# Editing a nanobody against a Devosia DUF559 protein

The site on the DUF559 domain-containing protein from Devosia sp. Root635 posed a problem of mixed chemistry. Leucines and alanines lay among arginines and acidic residues, so a binder had to cover nonpolar surface without burying unpaired charges. All structures and effects reported here were computed, with each outcome resting on a prediction of the interface rather than a measurement.

Target sequence: MRRQPTEAESKLWLLLRDRRFVNHKFRRQVPIGPYIADFACYASKLIVEADGSQHIESQRDIVRDAELARRGFRLLRLRNDHIFTRPDDILEAIWTALHTSETQ

Starting nanobody (VHH): QVQLQESGGGLVAAGGSLRLSCAASGNTSGIYWMGWYRQAPGKERELVASITSSGSTYYADSVKGRFTISRDNAKNTVYLAMASLKPEDTAVYYCAAQKTRPLPPVDVYLLNGMYWGQGTQVTVSS

The predicted pose of the binder on its target:
Amino acid sequence: MRRQPTEAESKLWLLLRDRRFVNHKFRRQVPIGPYIADFACYASKLIVEADGSQHIESQRDIVRDAELARRGFRLLRLRNDHIFTRPDDILEAIWTALHTSETQ
Amino acid sequence: QVQLQESGGGLVAAGGSLRLSCAASGNTSGIYWMGWYRQAPGKERELVASITSSGSTYYADSVKGRFTISRDNAKNTVYLAMASLKPEDTAVYYCAAQKTRPLPPVDVYLLNGMYWGQGTQVTVSS
């Protein structure tokens, strides 16, 4: 059922298993409505995805993002190049997202 | 802390027109996406139309060619011009918005959850 993960997705999964996230269980390839999220933490309602695109306004993504948000999820898209070149900064961004109120 | 206020709903005859407005207030920095959902009795809330801060639009197939969304970024206000209205357009129409937030130290954006208005009733009589 699940497609083969990209190298960036595999690396991101390793980062999501960092000790600082022990209290935030992430799951892979999470079905949410008609969509599949790369990684999601249900308790925090946070989706984390590896993304090769720099454009948050991709038409395809805009509709998907709105539907995920309607279901209560926040979405963090992390650049593929940064996942490989700046992993500590990626970890900090994920930490910040997990500890930021979704309504603020 | 974004408040969304809809206006412009009402009763209209089939074939008629209405224009909905939605103004955002409060902490409006970072609003990137605004849109309209509608919900008829017994149905799921569905996305009708949306527009981004750059002007990119989406329309549901059921309203293409009849509805036009537009946006005034300076006022954080979105408009939905509805023409050639049909009885099946009868619903409560909800304004919605999403914010982005940059997350240092990386140059990425967190898409926050959806902010909702209270809804405005549109009733199209046959």
């Amino acid at each position: 059922m699940r497609r083969q993960p990209t190298e960036a997705e595999s690396k991101l999964w390793l980062l999501l298993r960092d000790r600082r996230f022990v209290n935030h269980k992430f799951r892979r390839q999470v079905p949410i409505g008609p969509y599949i999220a790369d990684f999601a933490c249900y308790a925090s309602k946070l989706i984390v995805e590896a993304d090769g695109s720099q454009h948050i306004e991709s038409q395809r993504d805009i509709v998907r993002d709105a539907e995920l948000a309607r279901r209560g999820f926040r979405l963090l898209r992390l650049r593929n190049d940064h996942i490989f070149t700046r992993p500590d900064d990626i970890l900090e961004a994920i930490w910040t997202a997990l500890h930021t109120s979704e309504t603020q | 802390q974004v408040q969304l206020q809809e206006s412009g709903g009402g009763l209209v005859a089939a074939g008629g027109s209405l224009r909905l407005s939605c103004a955002a207030s409060g902490n409006t920095s970072g609003i990137y996406w605004m849109g309209w959902y509608r919900q008829a009795p017994g149905k799921e809330r569905e996305l009708v139309a949306s527009i981004t801060s750059s002007g990119s639009t989406y329309y549901a197939d059921s309203v293409k060619g009849r509805f036009t969304i537009s946006r005034d970024n300076a006022k954080n206000t979105v408009y939905l011009a509805m023409a050639s209205l049909k009885p099946e357009d009868t619903a409560v129409y909800y304004c919605a918005a999403q914010k982005t937030r940059p997350l240092p130290p990386v140059d990425v954006y967190l898409l926050n959850g959806m902010y909702w208005g209270q809804g405005t009733q549109v009733t199209v009589s046959s």

Numbering ran sequentially along each chain, without an antibody scheme. In the starting model, the binder's CDR2 met target E57, Q59, I62 and V63, while its framework touched the helix bearing A66 and R70. CDR3 crossed the target's L75–L78 strand and the helix bearing D89 and A93. Each variant was made from, and compared with, the parent, meaning the best design up to that point. All edits were in the binder.

## L103M, L111P and G113A

L103M, L111P and G113A were predicted to weaken binding greatly, and the variant could not be placed reliably on the target. Binder L103 had rested on target L76 and A93, and L111 had formed a backbone hydrogen bond with target L75. Proline lacks an amide hydrogen and may have disrupted that pairing, although the edits were not separated.

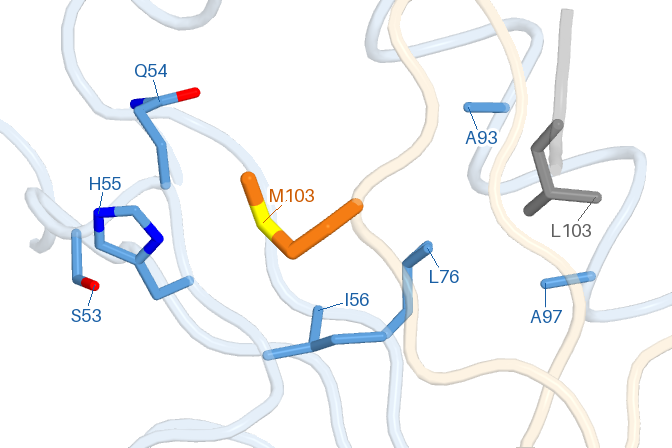
L103M near target L76, A93 and A97, with the variant overlaid on the parent's pose (old side chain gray, new orange, target residues blue). These views use one predicted model apiece and draw its polar contacts as dashes; the text goes by what most predictions agree on, which may be fewer bonds.

## Y58S and N112G

After Y58S and N112G, the binder showed a predicted gain in affinity. In CDR2, position 58 exchanged a tyrosine contact with target V63 for a serine contact with Q59. CDR3 position 112 only skimmed the target before and after, so glycine may have acted through backbone freedom beside binder L111. Both edits were carried forward.

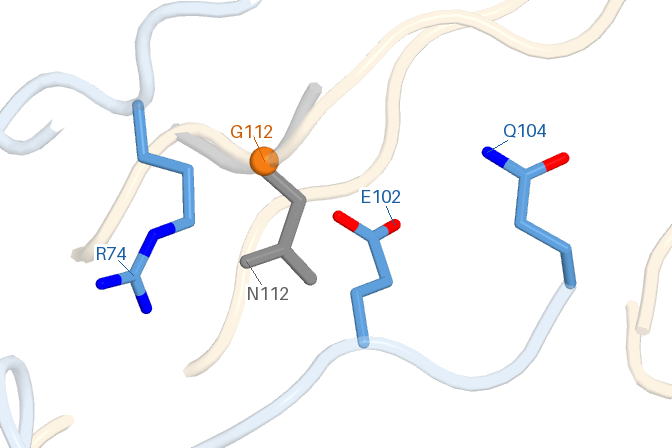
N112G beside target R74, E102 and Q104.

## Y32F and Y115K

With Y32F and Y115K, predicted binding was essentially preserved. Removing the hydroxyl at CDR1 position 32 cost a hydrogen bond to target E57, while binder K115 gained a salt bridge with target E102. The two may have offset each other, and neither was kept.

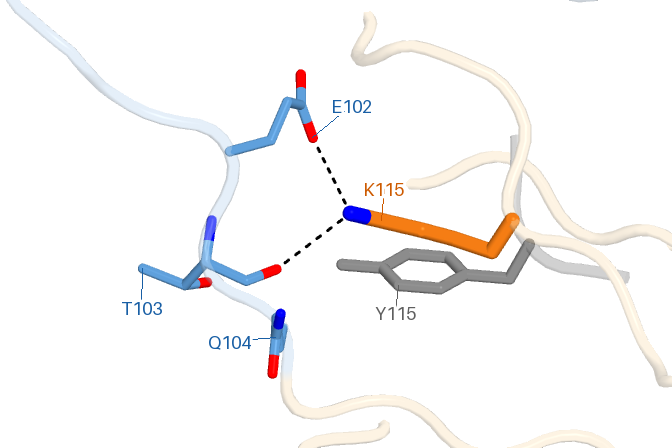
Y115K near target E102, T103 and Q104.

## D107I and V108I

D107I and V108I likely made a much looser binder, for which the prediction gave no dependable pose. Binder D107 had lain at the fringe of target R79 and H82, and V108 against target L76 and L78. Lost charge or added bulk could have been responsible.

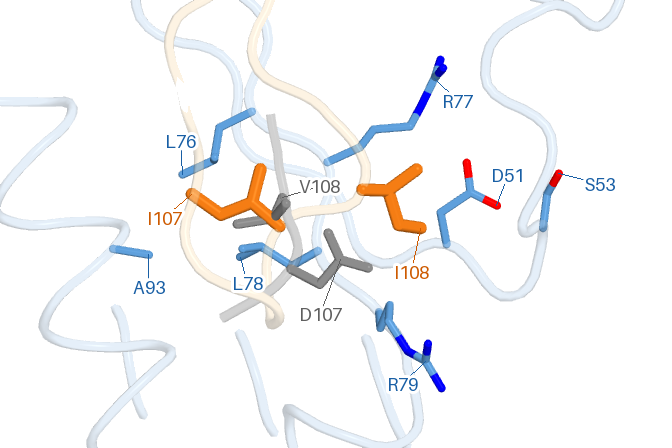
V108I and D107I by target L76, R77, L78 and R79.

## V106K and L110F

When introduced together, V106K and L110F impaired predicted binding. Position 106 lost its contact with target D89, and lysine formed no salt bridge in its place. Binder F110 extended beyond target A97 to R74, L75 and L76, but L103 and P105 lost contacts, suggesting that CDR3 had shifted. The parent was retained.

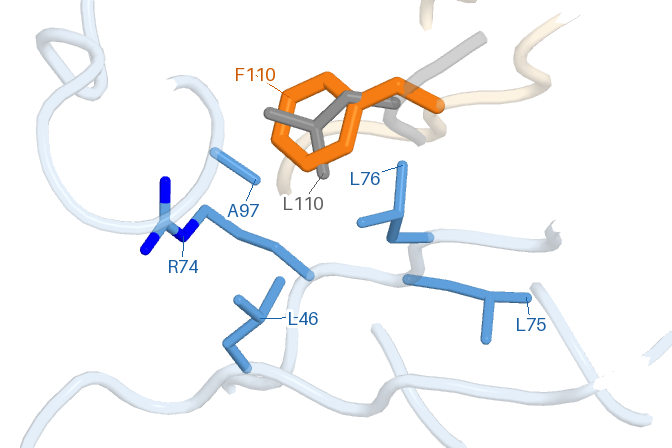
L110F among target L46, R74, L75, L76 and A97.

## S56T and G113T

S56T and G113T were predicted to strengthen binding. Position 56 gave up a hydrogen bond to target E57 and settled against Q59 and I62. Position 113 traded a backbone hydrogen bond with target E102 for contact with G72. Threonine's modest bulk may have fitted these shallow surfaces better, and the pair entered the parent.

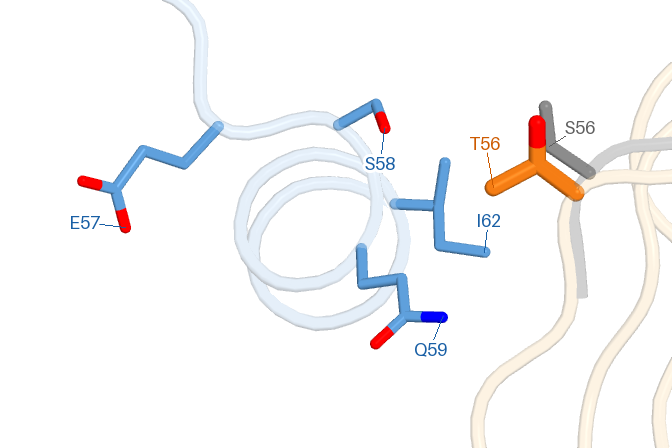
S56T beside target E57, Q59 and I62.

## R101N, L110W and L111V

After R101N, L110W and L111V, the binder showed a large predicted loss in affinity. Position 101 no longer reached target T100, while binder V111 kept the leucine's contacts with target D65 and L75. Binder W110 spread over target L46, R74, L75, L76 and A97, yet this broader contact did not rescue the variant.

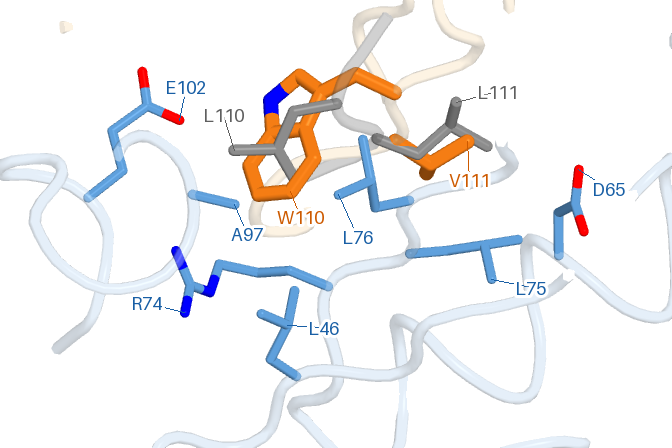
L110W and L111V near target L46, D65, L75, L76 and A97.

## T57S, L110W and M114Q

With T57S, L110W and M114Q, modelled binding was sharply diminished. Binder position 57 lost its backbone hydrogen bond to target Q59, and W110 again spread onto the strand. Binder M114 had covered target A66, A69 and R70, whereas glutamine touched A69 and hydrogen-bonded to the R70 backbone. A polar amide may have suited this alanine-rich helix face poorly.

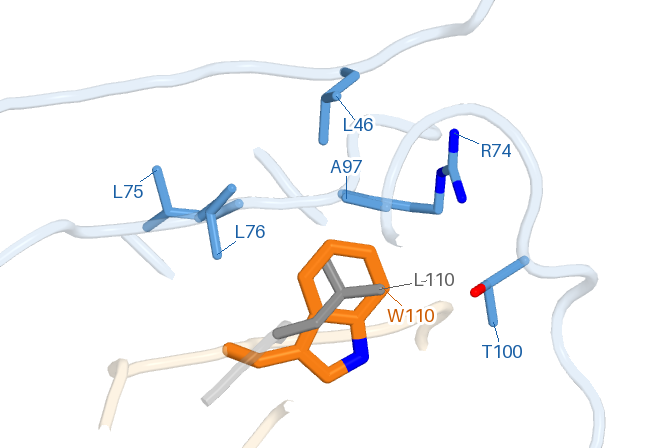
L110W among target L46, R74, L76 and A97.

## G30N and V106S

G30N and V106S left the binder neither appreciably tighter nor looser in the prediction. CDR1 position 30 stayed clear of the target. Binder S106 lost the valine's contact with target D89, and P105 its hydrogen bond to target R86, so both contacts appeared dispensable. Neither edit was adopted.

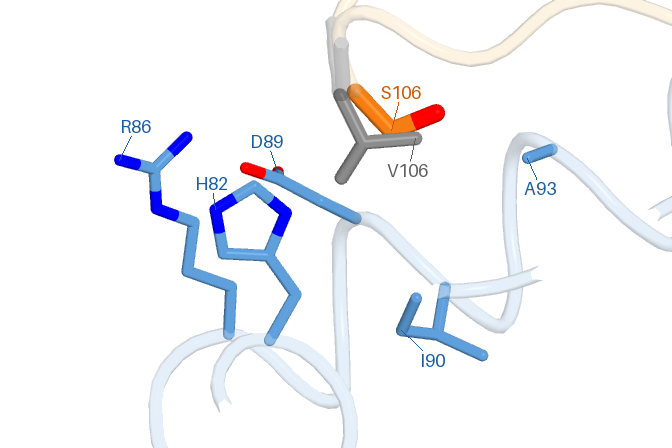
V106S near target H82, R86 and D89.

## D107H, Y109R and Y115P

When introduced into the binder, D107H, Y109R and Y115P severely impaired predicted binding. All three positions had only grazed the target, so the contacts explained little. Removing an acid and adding arginine near target R77 and R79 may have been electrostatically unfavorable, or proline may have distorted the base of CDR3.

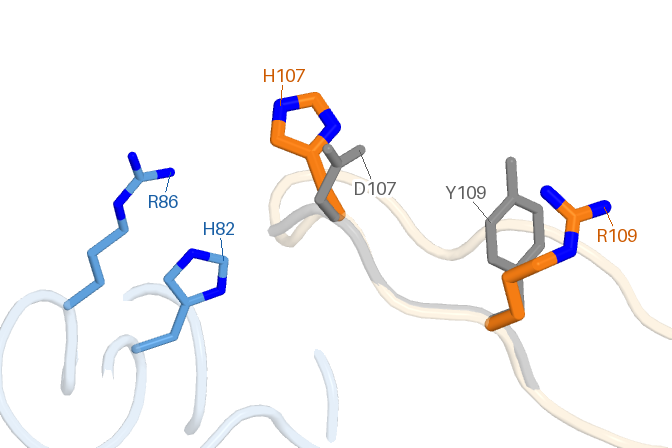
Y109R and D107H, with target H82 and R86.

## T56S, L111V and T113N

T56S, L111V and T113N were predicted to weaken binding markedly. Binder S56 lost contact with target Q59 and I62, and N113 lay against target E102 instead of G72. Binder V111 stayed paired with target L75 but no longer reached D65. The backbone pairing was therefore not enough by itself.

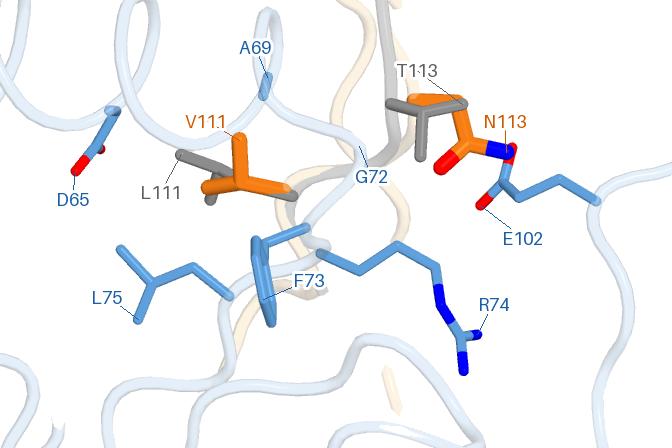
L111V and T113N near target D65, G72, L75 and E102.

## T57L and S58A

After T57L and S58A, the binder showed near parity with the parent in predicted affinity. Position 57 lost its backbone hydrogen bond to target Q59, while binder A58 moved against Q59 and I62. This edge of CDR2 seemed to tolerate the exchange, and the parent was unchanged.

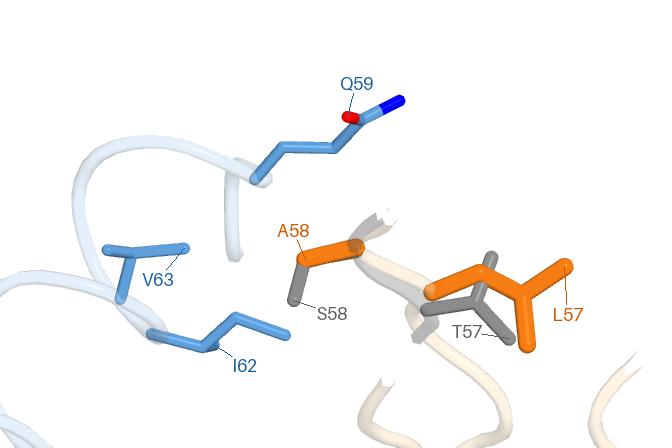
S58A and T57L beside target Q59, I62 and V63.

## T52G and L110I

With T52G and L110I, computed binding was greatly diminished. Glycine removed the side chain that had rested on target I62, and binder I110 left target A97 for R74 and L76. New hydrogen bonds from binder S53 and S54 to target E57 did not compensate, suggesting that the lost nonpolar fit mattered more.

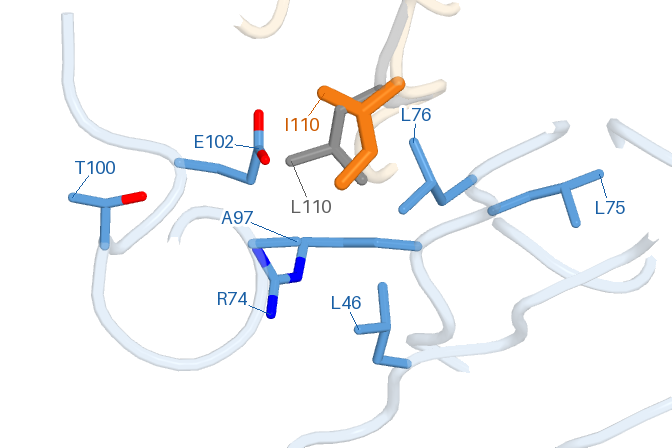
L110I among target R74, L76 and A97.

## G112P and T113I

G112P and T113I were expected to make a far looser binder, and no reliable complex emerged. Binder G112 had skirted target A69, F73, R74 and E102, with T113 on G72. Replacing the most flexible residue with the most constrained may have prevented the turn after binder L111, though isoleucine could also have contributed.

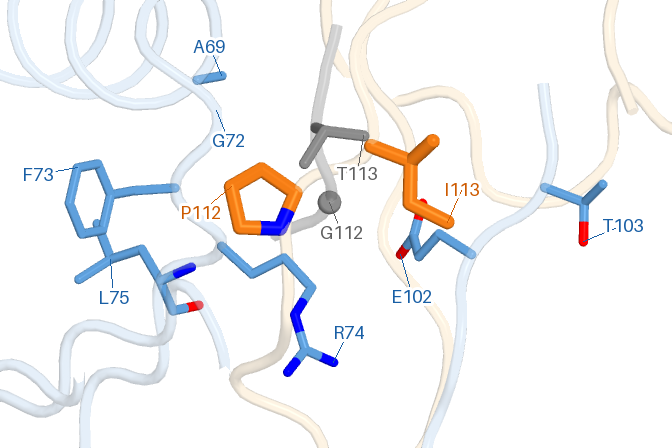
T113I and G112P near target G72, F73 and R74, with the variant overlaid on the parent's pose.

## Y32K and T113P

When introduced together, Y32K and T113P impaired modelled binding. Binder K32 only brushed target E57 and formed no salt bridge. Position 113 moved from target G72 to R74 and E102, and binder Y37 lost its hydrogen bond to target E67. Proline may have redirected the loop.

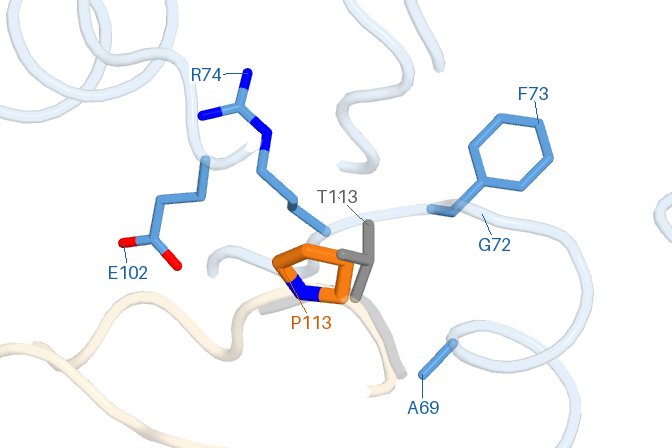
T113P near target G72, R74 and E102.

## R101D and L111V

R101D and L111V were predicted to weaken binding substantially. Position 101 lost contact with target T100 and reversed its charge near the acidic E102. Binder V111 again held target L75 but missed D65. Valine, shorter and branched next to the backbone, may have fitted less well than leucine, but it was never tested alone.

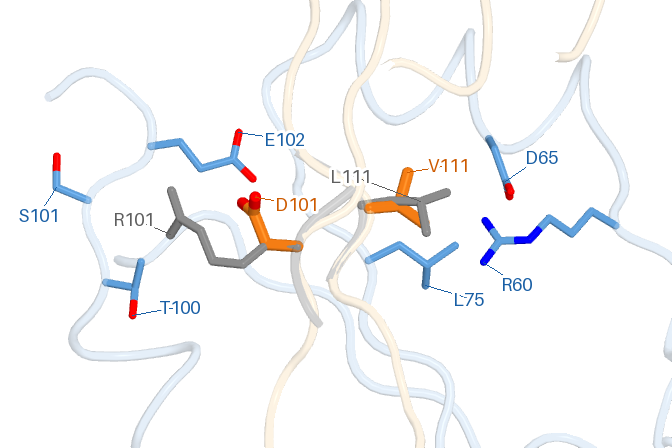
L111V and R101D near target D65, L75, T100 and E102.

## S58F, L110I and L111I

After S58F, L110I and L111I, the binder showed a steep predicted loss in affinity. Binder F58 restored an aromatic contact with target V63. Binder I110 left target A97 for R74, and I111 kept target L75 but lost D65. Since isoleucine and leucine are isomers, any cost at these two positions probably reflected shape rather than hydrophobicity.

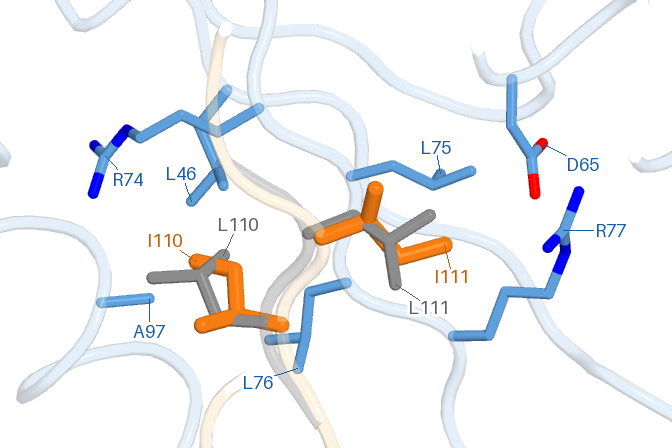
L110I and L111I near target D65, R74, L75 and A97.

## G30N, Q98N and T100L

With G30N, Q98N and T100L, predicted binding was enhanced, and all three were carried forward. Positions 30 and 100 made no lasting target contact, and position 98 merely grazed A69. Elsewhere, binder V108 gained contact with target A93, L110 with L76 and T56 with E57, while R101 left target T100. The edits' own contacts did not explain the gain, which may have come from a change in loop conformation.

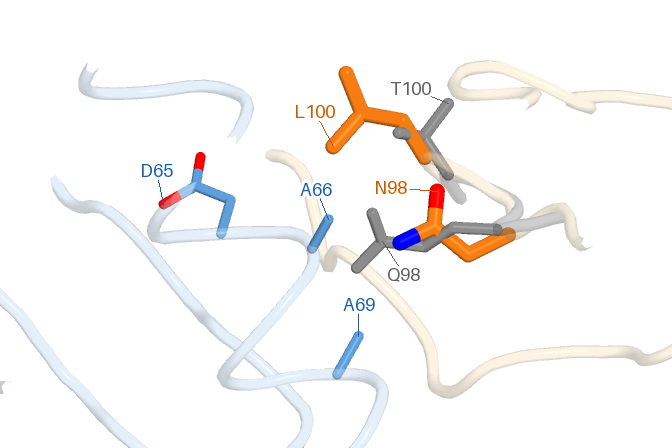
Q98N and T100L near target D65, A66 and A69.

## The resulting design

The best design carried G30N, S56T, Y58S, Q98N, T100L, N112G and G113T. Its interface was modelled with confidence, and its predicted binding far exceeded that of the starting nanobody.

Final sequence: QVQLQESGGGLVAAGGSLRLSCAASGNTSNIYWMGWYRQAPGKERELVASITSSGTTSYADSVKGRFTISRDNAKNTVYLAMASLKPEDTAVYYCAANKLRPLPPVDVYLLGTMYWGQGTQVTVSS

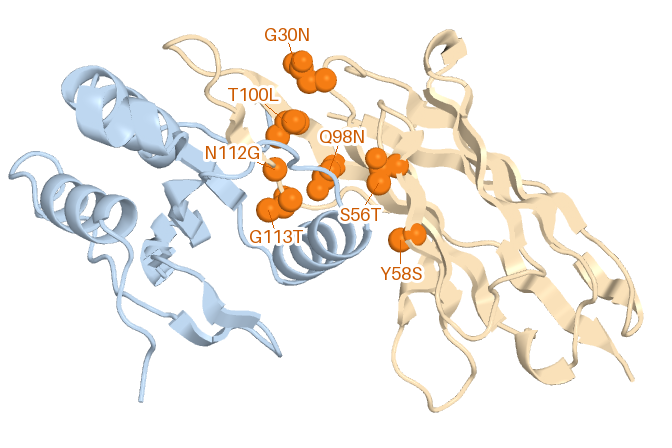
The final complex, with the target pale blue, the binder pale orange and side chains that differ from the start as orange spheres.

## What the predictions favored

Because edits always came in groups, preferences at single positions remained inferences. The predictions favored a nonpolar CDR3 core, with binder V108 on target A93, L110 on L76 and A97, and L111 on D65 and L75, backbone-paired with the latter. Every variant that replaced either leucine fared worse. Next came a flexible G112, a compact T113 on target G72, and M114 across the A66–R70 helix face, alongside framework Y37 and W116.

Around target E57 and I62, the predictions favored hydroxyl-bearing residues at binder positions 32, 52, 54 and 56, with a small side chain at 58. Binder D107 and R101 were best left in place, although neither made a firm contact in the final model.

The changes to avoid were aromatic residues or isoleucine at binder position 110, valine or isoleucine at 111, and proline at 111–113 or 115. Extra contacts or a new salt bridge did not by themselves ensure better predicted binding.